# A helical minibinder against a bacterial DUF2284 domain-containing protein

The starting binder covered a largely hydrophobic stretch of helix on the target, a bacterial DUF2284 domain-containing protein, together with the adjoining loops. All structures and outcomes here came from computation rather than experiment.

Target sequence: MIDRERLEKLFHEHGDLNYKWINPEDVVVSQWVRFKCMFGCEVYGTKGSCPPNVPSITECREFFKEYEHAVVFHFQQQFDNPDERHNWSKKLNLKLIDVEREVFLAGYQKAFLLFMDECAICQECTAVREECEHKKLSRPCPESLGVDVFTTVRKLGLPIEVLTEKTQVMNRYSFLLIE

Starting binder, 69 residues: QTLDELLRDGRGFRRVVRVLRREGMLAAYYEMQAILARYPTPRQHRRIYKSLHRIIREELGEPWFEHHQ

Structure prediction before any mutation:
Amino acid sequence: MIDRERLEKLFHEHGDLNYKWINPEDVVVSQWVRFKCMFGCEVYGTKGSCPPNVPSITECREFFKEYEHAVVFHFQQQFDNPDERHNWSKKLNLKLIDVEREVFLAGYQKAFLLFMDECAICQECTAVREECEHKKLSRPCPESLGVDVFTTVRKLGLPIEVLTEKTQVMNRYSFLLIE
Amino acid sequence: QTLDELLRDGRGFRRVVRVLRREGMLAAYYEMQAILARYPTPRQHRRIYKSLHRIIREELGEPWFEHHQ
Repeated sequence: MIDRERLEKLFHEHGDLNYKWINPEDVVVSQWVRFKCMFGCEVYGTKGSCPPNVPSITECREFFKEYEHAVVFHFQQQFDNPDERHNWSKKLNLKLIDVEREVFLAGYQKAFLLFMDECAICQECTAVREECEHKKLSRPCPESLGVDVFTTVRKLGLPIEVLTEKTQVMNRYSFLLIE
Repeated sequence: QTLDELLRDGRGFRRVVRVLRREGMLAAYYEMQAILARYPTPRQHRRIYKSLHRIIREELGEPWFEHHQ
């Protein structure tokens, strides 16, 4: 039995995180996200936590089916300088790892975080998961596991727009699979 | 064809980009699988992806990815 009140207190204590409880079955997983990673993301193949170094879409769907409770974290931010965005999401992802750890310690042994952006812990990744020296901290982003973030959060009534300018207010999302 | 010749030539990747524009990502994906099948190692594949992305940038003027949102 999940203790939502305890977990919500934990989210509040870790910087008043803006969250929404979701059913993992509402997370849209699609092969075409994997195609978009290949053709539209320069990180493809360069991280152990990014395609093609991650499980297949079929395996990812089975992974999400193992959960009945999750939260989506919502962040809004604006930056004049794109480099500030990179530093911000790296710091935020490290905070979210602390939250994942606290949820694990609260008794949720399958707690698993999806980062808000690709892993940026190392300056240059080995791109071999088995060689990662930061396995306790490194997590995939939702798109790495085939999550169509755009469709998923819109179905949940959450805002998301395609960015036309880098200085535009952005809506960023991270997921925490709990149980 | 050696990997270095493929990467320097670029014609194979420009064909992939044309397929991407005209037929969509699934067709372009299969073109990429045909290229990747000729070079068995992950290190070779990483070099291929890098060249693909360079050609996409040259031909299309911007990356073809959704932001991590």

Binder helices 2 to 5 converged on the target's F39, while helix 3 also met its F35 and M38. Each mutant was built from, and compared with, the best design so far.

## The surroundings of target F39

With L52G/Q69Y, predicted binding was much weaker, and the complex could not be modelled reliably. The binder's L52, in helix 4, had rested against target F39, and its terminal Q69 against target R172. Glycine removes a hydrophobic side chain and tends to destabilize helices, although either mutation could have been responsible.

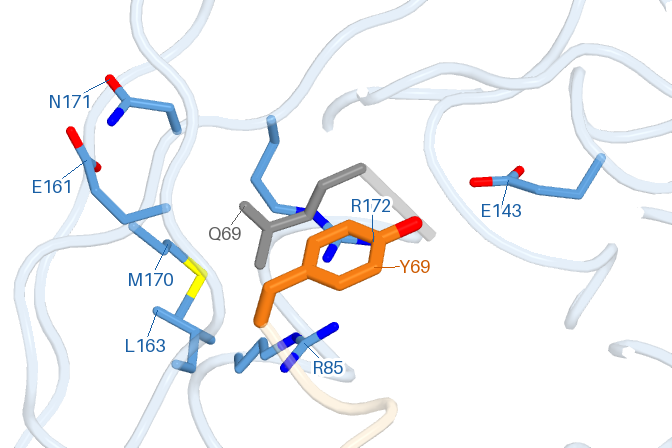
Q69Y laid onto the earlier pose near target R85, L163 and R172, with the old side chain gray, the new one orange and target residues blue. Dashes in these pictures mark polar contacts in a single prediction; some don't hold up in repeat predictions, and the text doesn't count them.

W64D, in helix 5, was computed to be unfavorable. The tryptophan had lain against target F39, whereas aspartate found no lasting partner, and binder F65 lost target G40. A new salt bridge from binder R43 to target E131 apparently could not make up for the missing aromatic surface.

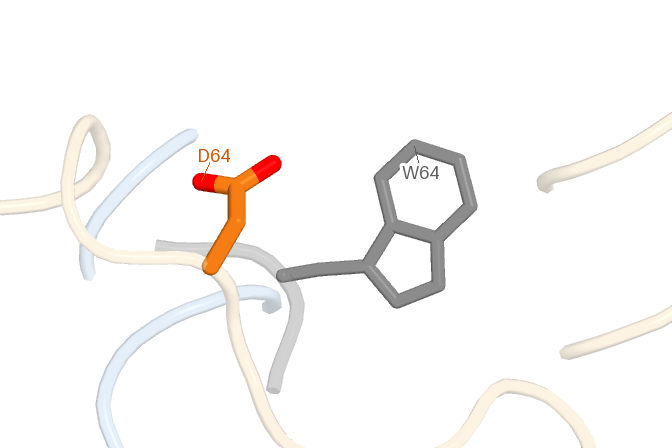
W64D, with the old binder laid onto the new pose and no target residue close enough to draw.

The mutant L52W/E66Y was a far poorer predicted binder, with no dependable placement on the target. Tryptophan may have been too bulky for the space L52 filled beside target F39, but the tyrosine, replacing a helix 5 glutamate without a stable contact, could also have contributed.

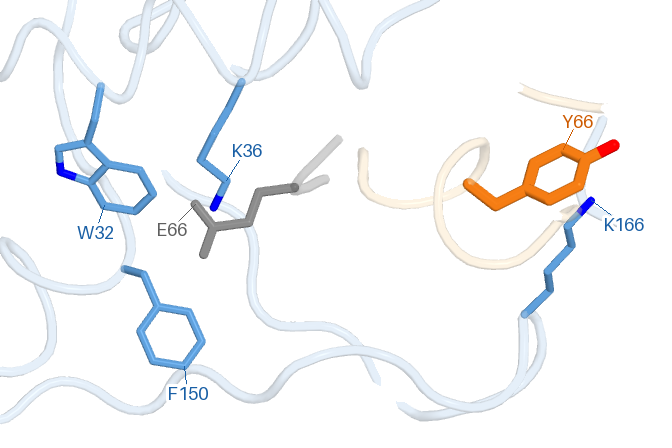
E66Y laid onto the earlier pose, near target W32, K36, F150 and K166.

L20M/Q69A was predicted to bind more weakly. Methionine in helix 2 still reached target F39, but binder M25 no longer did, and the terminal alanine gave up glutamine's contact with target R172. Either loss might explain the decline.

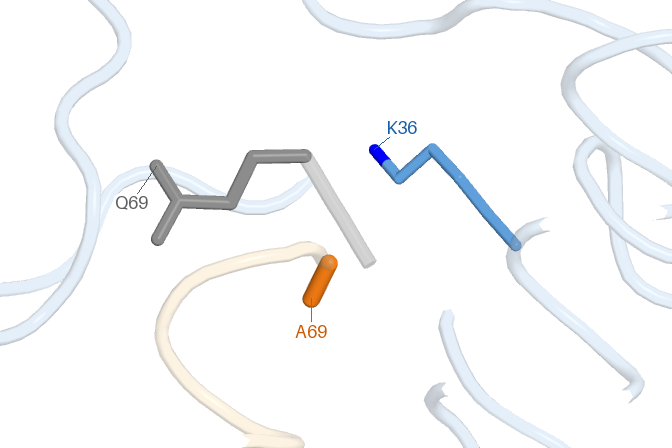
Q69A near target K36, with the old binder laid onto the new pose.

A28I/R46M was predicted to be very harmful and left the binder's position uncertain. In helix 3, the small A28 had sat directly against target F39, where a branched isoleucine might not fit. Methionine also removed the charge of R46, which had lain in helix 4 beside target G45 and A127.

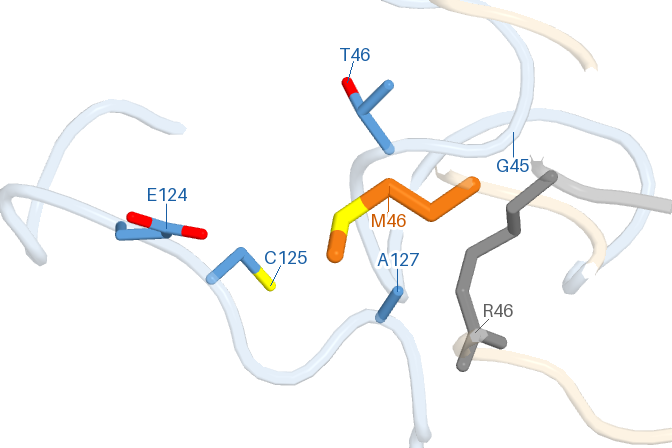
R46M with target G45, T46, E124 and A127.

For Y49E/I56L, both in helix 4, predicted binding was far weaker and no trustworthy complex emerged. Y49 had covered target Y44, G45 and P52, a surface presumably better suited to a ring than to a carboxylate. Leucine at 56 also reshaped a side chain that had met target F39.

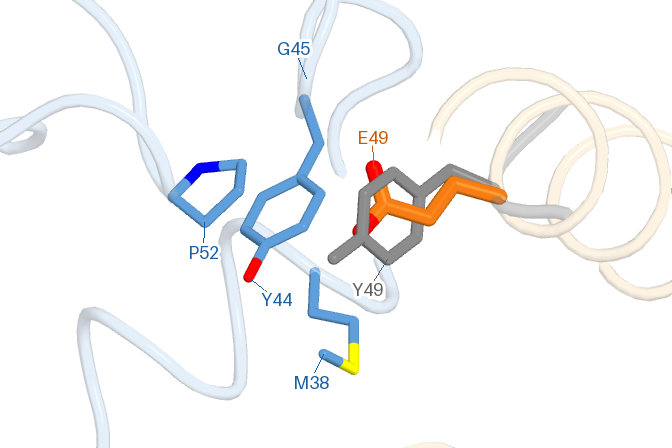
Y49E laid onto the earlier pose, with target M38, Y44, G45 and P52.

## Helices 3 to 5 and the rim of the site

P63Q/H67T was computed to be favorable and became the best design so far. Neither new helix 5 residue held a steady contact, although H67 had grazed target E143, L163 and R172. The binder shifted on the target, perhaps because removing proline relaxed the helix, but the contacts did not explain the gain.

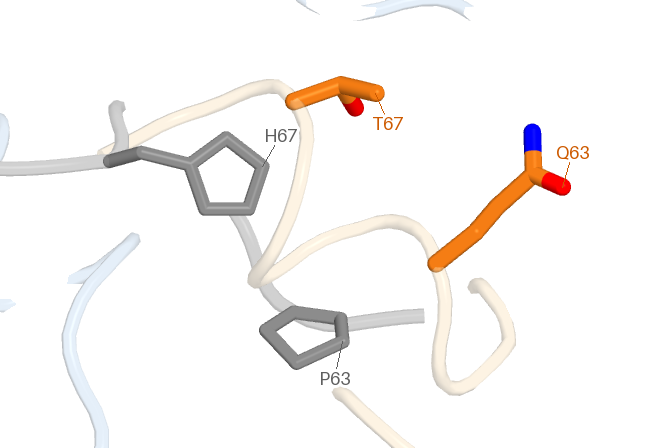
P63Q and H67T, with the old binder laid onto the new pose and no target residue close enough to draw.

H53Q/H68Y was predicted to bind much more weakly. In helix 4, glutamine kept histidine's hydrogen bond to the backbone of target M38 and added another to C41, while tyrosine in helix 5 settled against target K36. These additions gave no clue to the loss.

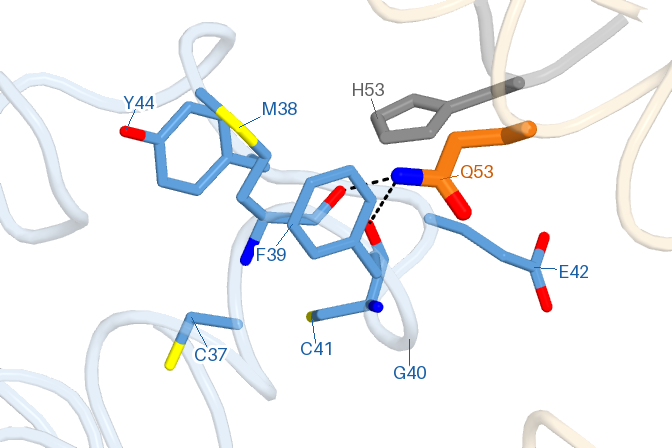
H53Q with target M38, C41 and E42.

Y29R/Y49L was computed to be strongly unfavorable, and its binding mode was unresolved. The binder's Y29 had spanned target F35, M38 and F39 from helix 3, so arginine brought charge to a nonpolar patch. Leucine simultaneously removed the ring facing target Y44 and P52, leaving the cause ambiguous.

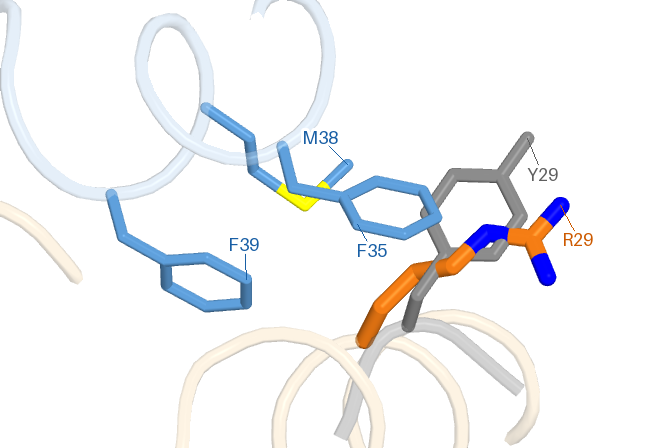
Y29R with target F35, M38 and F39.

L26A/Y30R, in helix 3, was a better predicted binder and was carried forward. Alanine retained leucine's contact with target F35, while neither residue at 30 engaged the target consistently. Both replacements favor helices and probably reduced exposed hydrophobic surface, but their contributions were not separated.

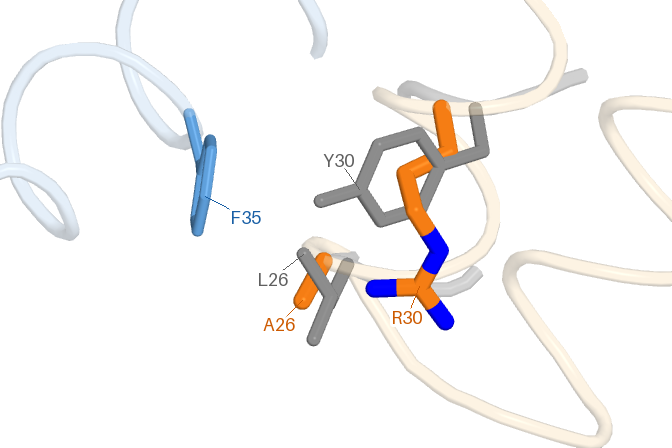
L26A and Y30R, with target F35.

R46A/H68F was predicted to be harmless, changing little, and was not kept. Alanine lost target A127 and only brushed G45, whereas phenylalanine firmed up histidine's faint contacts with target K36 and G40. The effects may have cancelled, or both may have been small.

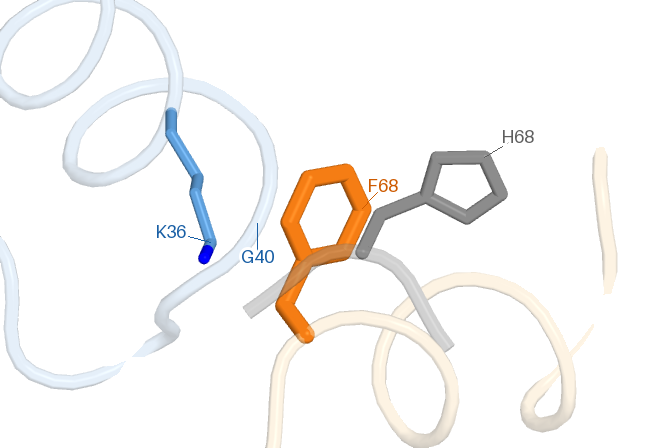
H68F with target K36 and G40.

## The target loops and adjoining helix

E66L was predicted to be helpful and joined the best design so far. Glutamate had only skimmed target K166, but leucine lay along the target loop formed by L163, T164, E165 and K166. Binder Q63 also gained a hydrogen bond to the backbone of target T164. An uncharged side chain probably nestled more easily against this loop, which carries an acidic residue of its own.

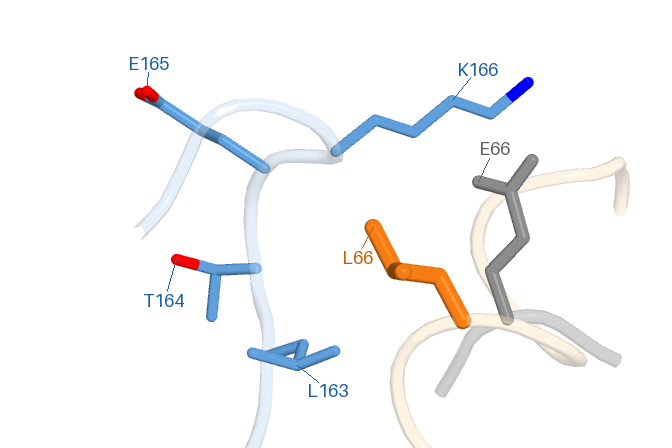
E66L with target L163, T164, E165 and K166.

With H53I/R57K, in helix 4, predicted binding was much weaker. Lysine preserved arginine's salt bridge with target E42, but isoleucine could not supply histidine's hydrogen bond to the backbone of target M38. That loss may have mattered, although the earlier glutamine mutant had kept the bond and also fared badly.

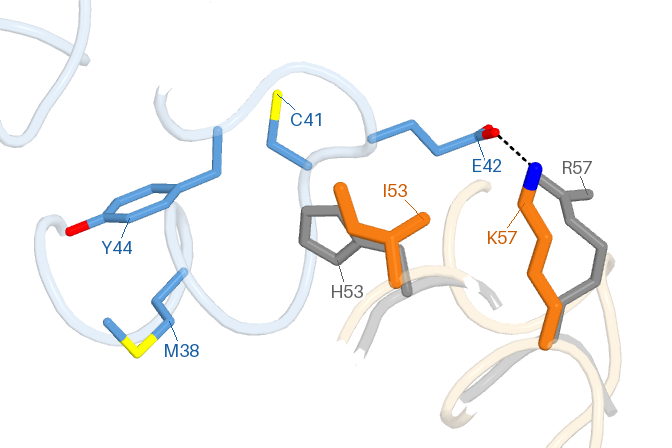
H53I and R57K with target M38, C41, E42 and Y44.

R46N/Q69Y was a poorer predicted binder. Asparagine exchanged arginine's contacts for a hydrogen bond to the backbone of target G45, and the terminal tyrosine reached target C41, where glutamine had made only glancing contacts nearby. Binder L66 lost target K166, suggesting that helix 5 had been disturbed.

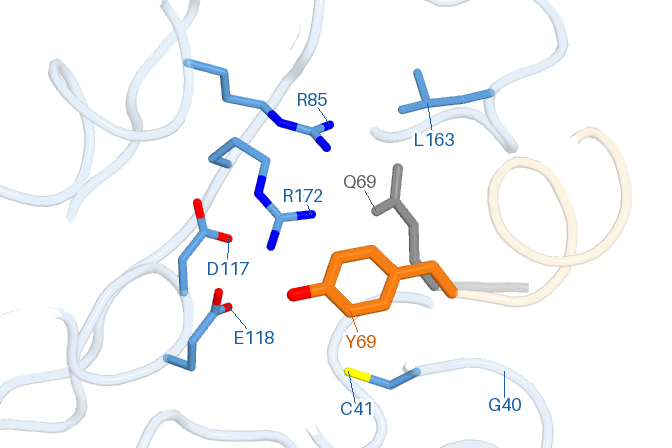
Q69Y with target G40, C41, R85 and R172.

Y29K alone was predicted to be very harmful. Lysine still touched target F35, M38 and F39, but binder M32 lost target F39 and binder L66 lost target K166, while binder R43 formed a salt bridge with target E131. A flexible, charged chain seemed a poor substitute for the ring on this nonpolar patch, consistent with the earlier arginine mutant.

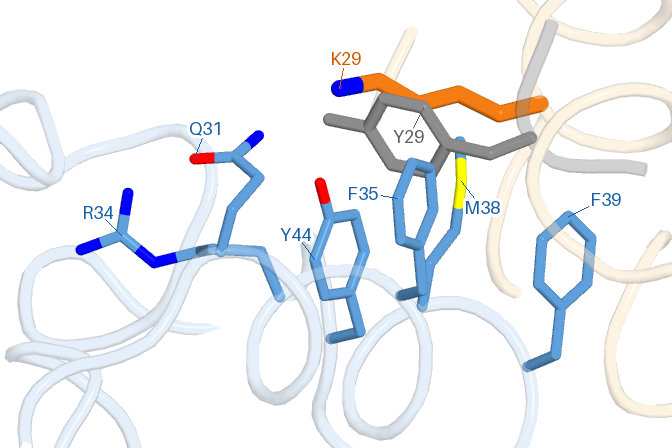
Y29K with target F35, M38, F39 and Y44.

A26L/L66P was predicted to bind far more weakly. The restored leucine met target F35, as alanine had. Proline, however, abandoned the target's L163 to K166 loop and merely grazed G40, and binder Q63 lost its hydrogen bond to target T164. Distortion of helix 5 was a plausible cause, though the reversion at 26 may have added to it.

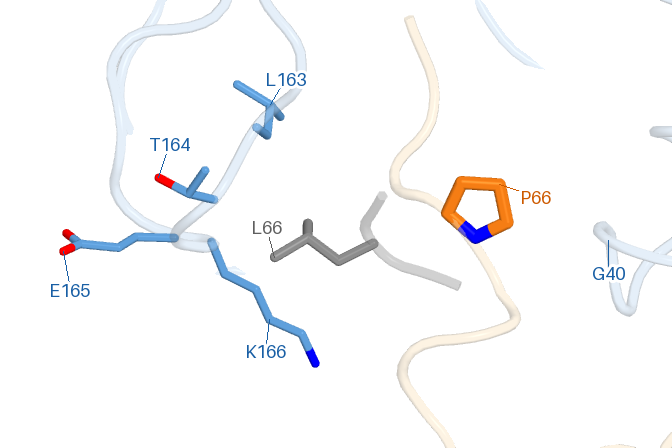
L66P with target G40 and the loop from L163 to K166.

## The resulting interface

The best design overall carried L26A/Y30R/P63Q/E66L/H67T. It was a far better predicted binder than the start, and its interface was modelled with confidence.

Final binder: QTLDELLRDGRGFRRVVRVLRREGMAAAYREMQAILARYPTPRQHRRIYKSLHRIIREELGEQWFLTHQ

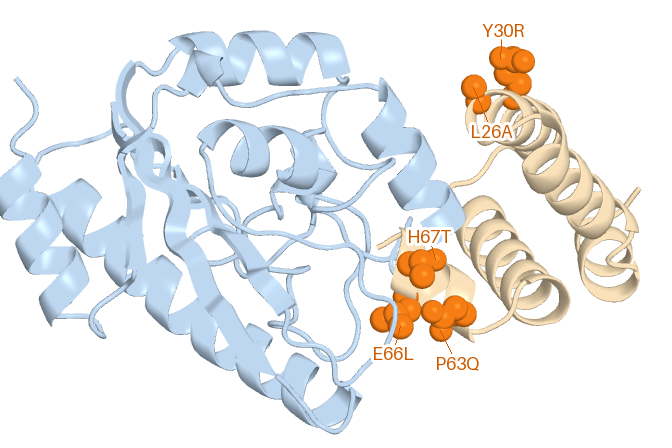
The final complex, with the target pale blue, the binder pale orange and side chains that differ from the start as orange spheres.

The predictions favored a hydrophobic enclosure around target F39, formed by binder L20, M25, A28, Y29, M32, L52 and I56, with W64 hydrogen bonding to its backbone in the final model. Single mutations supported aromatic residues over charged ones at binder positions 29 and 64, and leucine over glutamate at 66, facing the target's L163 to K166 loop.

Paired mutations gave less certain support for keeping binder A28 small, L52 aliphatic, Y49 aromatic against target Y44 and P52, and H53 and R57 beside target M38 and E42. Alanine sufficed at binder position 26, and 46 and 68 tolerated some change. The predictions argued against charge on the target's hydrophobic patch, probably against glycine or proline in the contacting helices, and against assuming that an extra hydrogen bond or salt bridge improves a design.